# Editing a nanobody against a Flavobacterium RelE/ParE family toxin

The target was a type II toxin-antitoxin system RelE/ParE family toxin from Flavobacterium.

Target sequence: MVKEVVWSEIAELQIKLISELYELQSSKLKAKNLIKEIVTSSMVLKKFPELGTKQEVYPARNYYYRYILTGHYKLIYFISNQSIVIATVFDTRQNPEKLNIFLNENF

Starting nanobody, numbered sequentially along the chain: EVQLVESGGGLVQPGGSLRLSCVGSGRISSIESRGWYRQAPGQEPEFLARILFLGTTRYADSVKGRFTISRDLAKSTVYLQMDYLKPEDTAVYYCNARLIRPGGEAWGQGTQVTVSS

All structures and outcomes here came from computational prediction, not from an assay.

## 1. R34→N + F53→L

In this binder, R34→N + F53→L sharply reduced predicted binding. In the parent sequence, R34 in CDR1 formed a salt bridge with target E9, while F53 in CDR2 lay against target W7, E12, I15 and V39. The variant could not be placed reliably. Asparagine lacks the charge and leucine the broad aromatic face, so either edit may have removed an anchor.

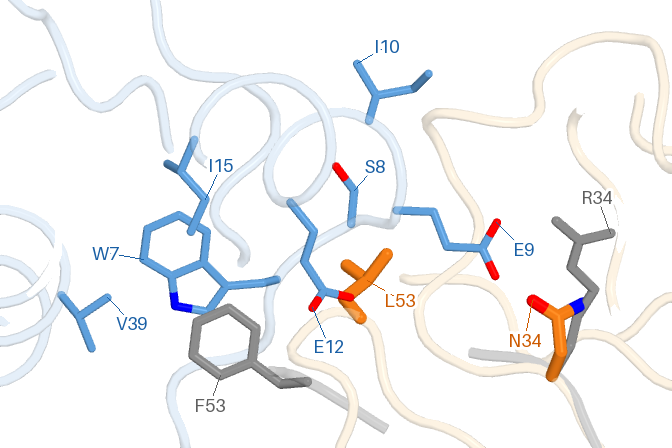
R34→N + F53→L overlaid on the parent pose near target W7, E9, I15 and V39, with old side chains gray, new ones orange and target residues blue. The close-ups each come from a single predicted structure, whose polar contacts are dashed; the text counts only contacts that most of the models share.

## 2. E32→Y + R34→M

The reading for E32→Y + R34→M, both in CDR1, was a probable loss in predicted affinity. The binder shifted pose: E32 had touched target V6, whereas Y32 met target E9, L13 and K16. Uncharged M34 found no stable partner, and the new aromatic contacts apparently did not make up for the lost salt bridge.

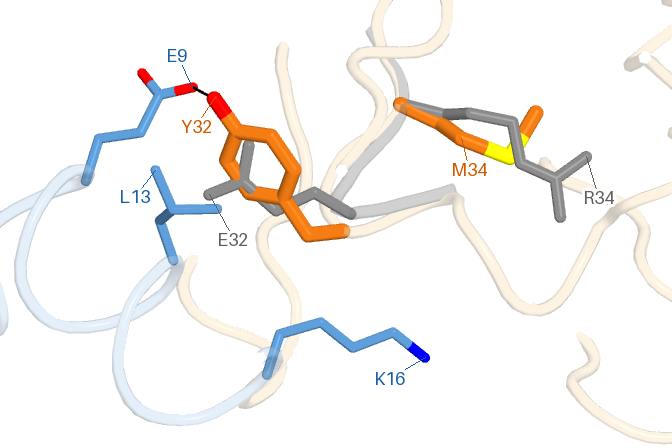
E32→Y + R34→M near target E9, L13 and K16, with the parent overlaid on the new pose.

## 3. I31→L + L54→I

According to the model, I31→L + L54→I likely diminished binding greatly. I31 in CDR1 had rested against target E9 and shared a backbone-to-backbone hydrogen bond with it. L54 in CDR2 had made a backbone hydrogen bond to target E12. No dependable pose emerged. These isomer swaps move a side-chain branch, which may have disturbed either loop's fit.

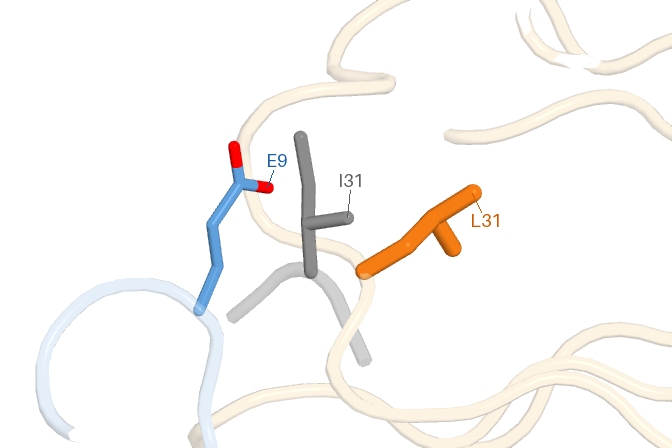
I31→L beside target E9.

## 4. I31→L + I100→V

With I31→L + I100→V, the modelled interface was likely far worse than that of the parent sequence. I100 in CDR3 had contacted target S8, F78 and V85, and valine shortened it by one carbon. Again the placement was uncertain. Sharing I31→L with the previous variant suggested that the fit against target E9 was sensitive, although neither variant isolated that edit.

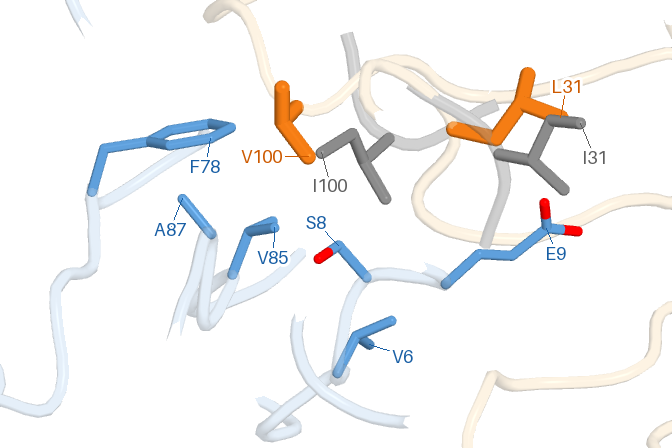
I31→L + I100→V near target S8, E9, F78 and V85.

## 5. R27→P + R101→W

In this nanobody, R27→P + R101→W left predicted binding about the same. Proline in CDR1 gave up R27's hydrogen bond to the backbone of target E105. In CDR3, where R101 had no consistent partner, tryptophan settled against target F78 and F107. Binder I100 exchanged target F78 for V6. Gains and losses may have cancelled, and the parent sequence was retained.

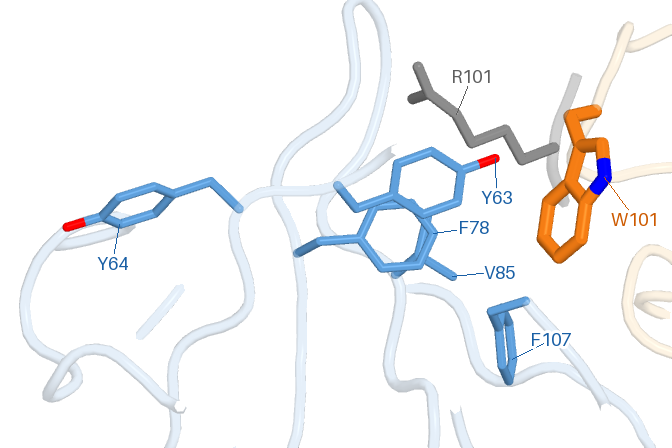
R101→W near target F78 and F107.

## 6. S29→M + I31→S

The likely result of S29→M + I31→S was a large loss in predicted affinity. S29 in CDR1 had touched and hydrogen-bonded to target N106. Methionine removed its hydroxyl, while serine removed the hydrophobic bulk that I31 set against target E9. The model found no convincing pose, adding to the suspicion that position 31 needed isoleucine.

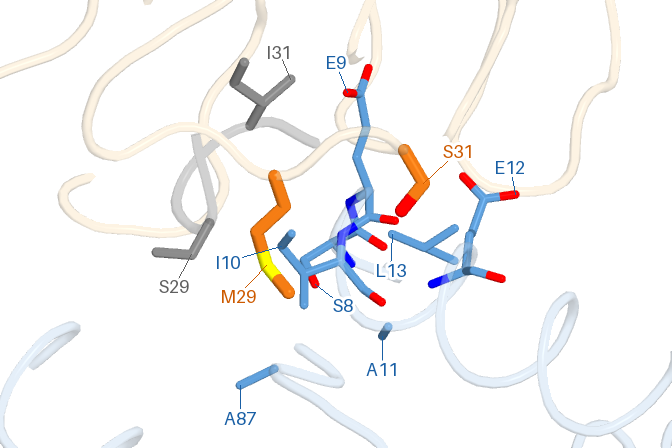
S29→M + I31→S overlaid on the parent pose near target E9 and I10.

## 7. F53→R + L54→V

By the model's account, F53→R + L54→V likely weakened binding severely, leaving no trustworthy pose. Arginine brought charge to a position facing the largely hydrophobic patch of target W7, I15 and V39. Valine placed a branch next to the backbone near target E12, as isoleucine had in variant 3. Either could have upset CDR2.

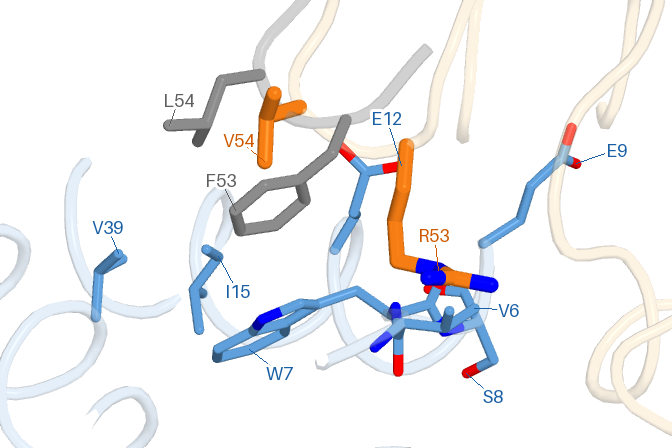
F53→R + L54→V overlaid on the parent pose near target W7, E12, I15 and V39.

## 8. S30→N + I100→V

For S30→N + I100→V, the computed interface was likely better than that of the parent sequence. S30 in CDR1 had no lasting contact, and N30 only grazed target N106 and F107. V100 kept target V85 but released S8 and F78. Neighboring binder R101 now lay against target Y63 and Y65, hydrogen-bonding to the latter, perhaps because valine left it room. This result also pointed toward I31→L as the liability in variant 4. Both edits were carried forward.

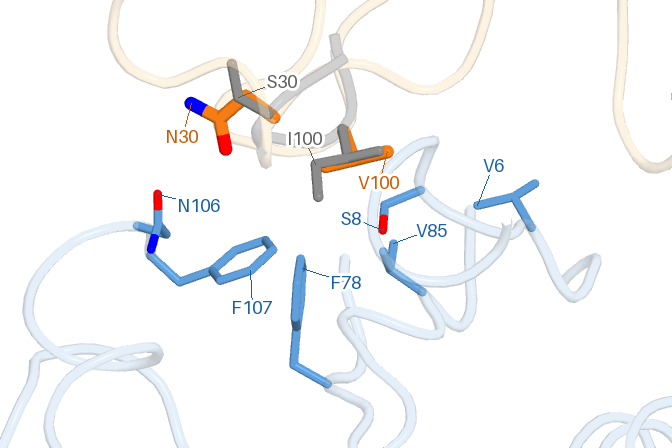
S30→N + I100→V near target F78, V85, N106 and F107.

## 9. S29→I + S33→Y

In this background, S29→I + S33→Y, both in CDR1, did not appreciably alter predicted binding. Isoleucine traded serine's hydrogen bond to the target N106 backbone for packing against target I10, A87, F102 and N106. Y33, like S33, merely brushed target E9. Binder R101 shifted its packing from target Y63 and Y65 to Y64. The added hydrophobic contact brought no evident net benefit, and neither edit was kept.

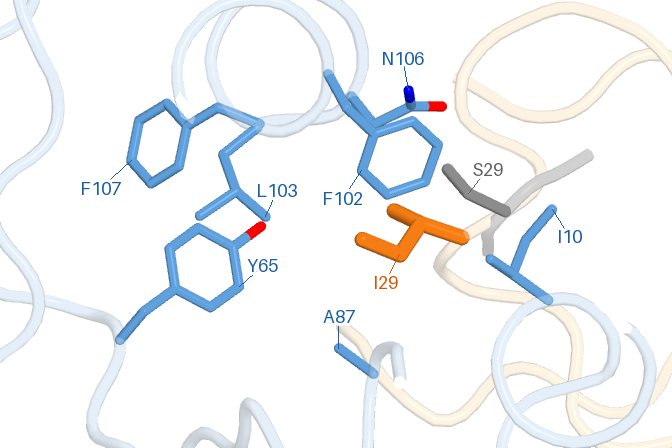
S29→I near target I10, A87, F102 and N106.

## 10. S29→L + R101→K

The assessment of S29→L + R101→K was a probable drop in predicted affinity. L29 lay among target I10, A87, F102, N106 and F107, without serine's hydrogen bond. K101 held none of arginine's contacts with target Y63, Y65, F78 and F107, possibly because lysine lacks a flat guanidinium group to set against rings. Binder V100 picked up target V6 and S8, apparently without compensating.

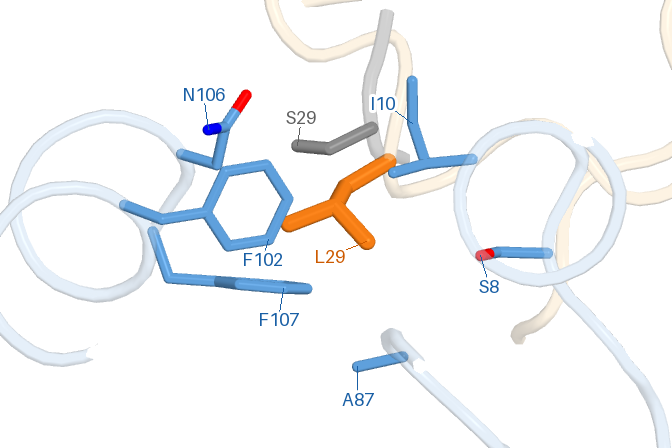
S29→L near target I10, A87, F102, N106 and F107.

## 11. R27→T + S29→F

The model indicated that R27→T + S29→F likely diminished binding. T27 lost arginine's light contact with target E105, N106 and F107. F29 reached target I10, F78, N106 and F107 but made no hydrogen bond. In CDR3, V100 gained target V6 and S8 and P102 gained target Q82, while R101 lost target Y63 and Y65. The bulky ring may have unsettled the neighboring loop.

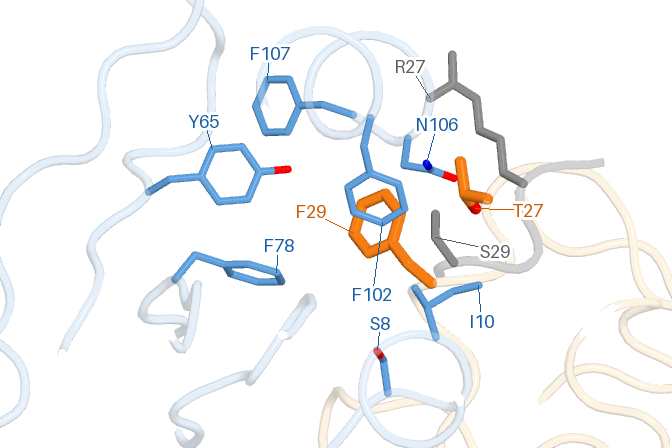
R27→T + S29→F near target I10, F78, N106 and F107.

## 12. E32→F + R34→M

With E32→F + R34→M, the predicted interface was likely much worse than that of the parent sequence. As in variant 2, the pose changed and the salt bridge to target E9 disappeared. Position 32 left target V6, its ring meeting target E9, E12, L13 and K16 instead. Because both variants combined an aromatic residue with M34, the two effects could not be separated.

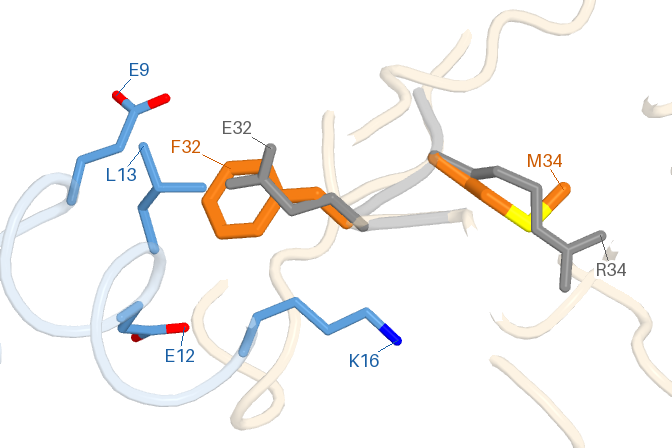
E32→F + R34→M near target E9, E12, L13 and K16, with the parent overlaid on the new pose.

## 13. R34→K + L54→Q

In this binder, R34→K + L54→Q boosted predicted binding. K34 preserved the salt bridge with target E9, and Q54 the backbone hydrogen bond to target E12, so the contacts did not explain the gain. Still, lysine retained the charge that asparagine and methionine lacked, and glutamine avoided the branch near the backbone found in isoleucine and valine. Both edits entered the parent sequence.

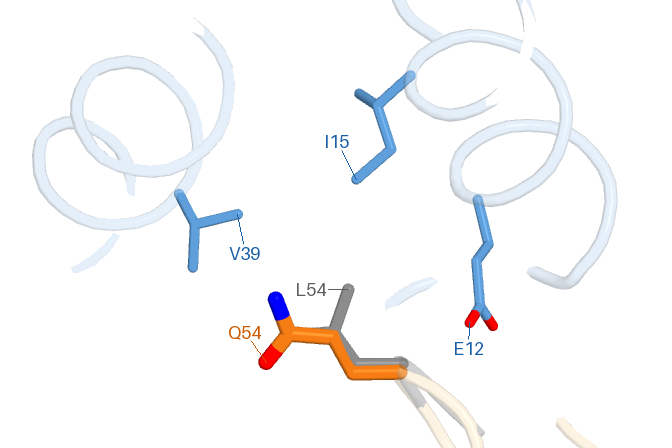
L54→Q near target E12, I15 and V39.

## 14. R27→L + V100→R

The prediction for R27→L + V100→R was a probable steep loss in affinity. L27 gave up arginine's slight contact with the target's C-terminus, and binder I28 lost target I10. Where valine had touched target V85, R100 contacted target F78, A87 and F107 and hydrogen-bonded to Y65 and the A87 backbone. Placing a charge in such nonpolar surroundings may have cost more than those bonds repaid.

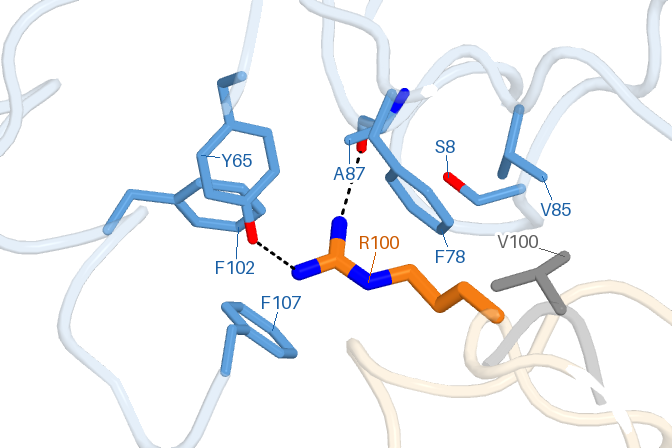
V100→R near target Y65, F78, V85, A87 and F107.

## 15. S29→G + G103→H

Judging from the model, S29→G + G103→H likely enhanced binding. G29 replaced serine's contacts with a backbone-to-backbone hydrogen bond to target N106. H103 in CDR3 reached target Q82, where glycine had had no partner. Binder R27 gained target F107 and a hydrogen bond to the N104 backbone, and K34 added a backbone hydrogen bond to target E9, although R101 lost target F107. Glycine may have let CDR1 sit closer, but its contribution was not isolated. Both edits were carried forward.

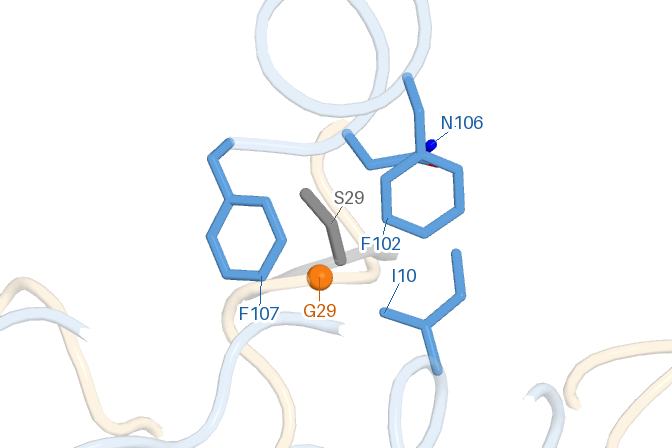
S29→G near target I10, F102, N106 and F107.

## 16. N30→L + R101→N

For N30→L + R101→N, the modelled interface was likely on a par with that of the parent sequence. Position 30 still only skimmed the target. N101 gave up target Y63, Y65 and F78 but hydrogen-bonded to target S80 and S83, and removed a positive charge near target R61. Binder H103 gained a hydrogen bond to target Y63, while R27 and K34 lost their recent additions. These changes seemed to balance, and neither edit was kept.

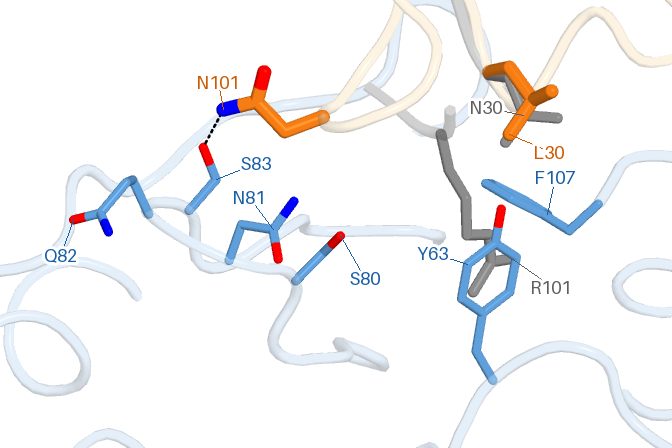
N30→L + R101→N near target Y63, S80, S83 and F107, with the parent overlaid on the new pose.

## The resulting design and the target's preferences

The best design was variant 15, carrying S29→G + S30→N + R34→K + L54→Q + I100→V + G103→H. Its interface was confidently modelled, and its predicted binding was far better than that of the starting nanobody.

Final sequence: EVQLVESGGGLVQPGGSLRLSCVGSGRIGNIESKGWYRQAPGQEPEFLARILFQGTTRYADSVKGRFTISRDLAKSTVYLQMDYLKPEDTAVYYCNARLVRPHGEAWGQGTQVTVSS

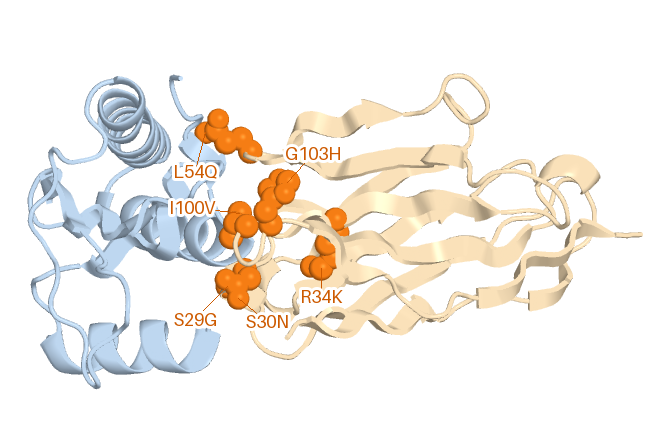
The final complex, with the target pale blue, the binder pale orange and side chains that differ from the start as orange spheres.

Edits always came in pairs, so preferences at single positions remained inferences. The predictions favored a binder built around the target's helical E9 and E12. E9 was held by binder I31 and a positive side chain at 34, and E12 by the backbone bond from Q54 and a salt bridge from framework R71. Framework L73 lay against both glutamates and target L13, while aromatic F53 covered target W7, I15 and V39.

Around this core, the predictions favored glycine at binder position 29 against target N106, with R27 along the target's C-terminus and I28 on target I10. In CDR3, they favored a small hydrophobic residue at 100 against target V85, and histidine at 103 near target Q82. Positions 30 and 101 appeared more tolerant, though the K101 variant fared worse.

The changes to avoid, as modelled, were replacing I31 or F53, neutralizing position 34, and introducing an aromatic ring at 32, a β-branched residue at 54 or arginine at 100. Large hydrophobic side chains at 29 could add contacts, but no variant carrying one improved predicted binding.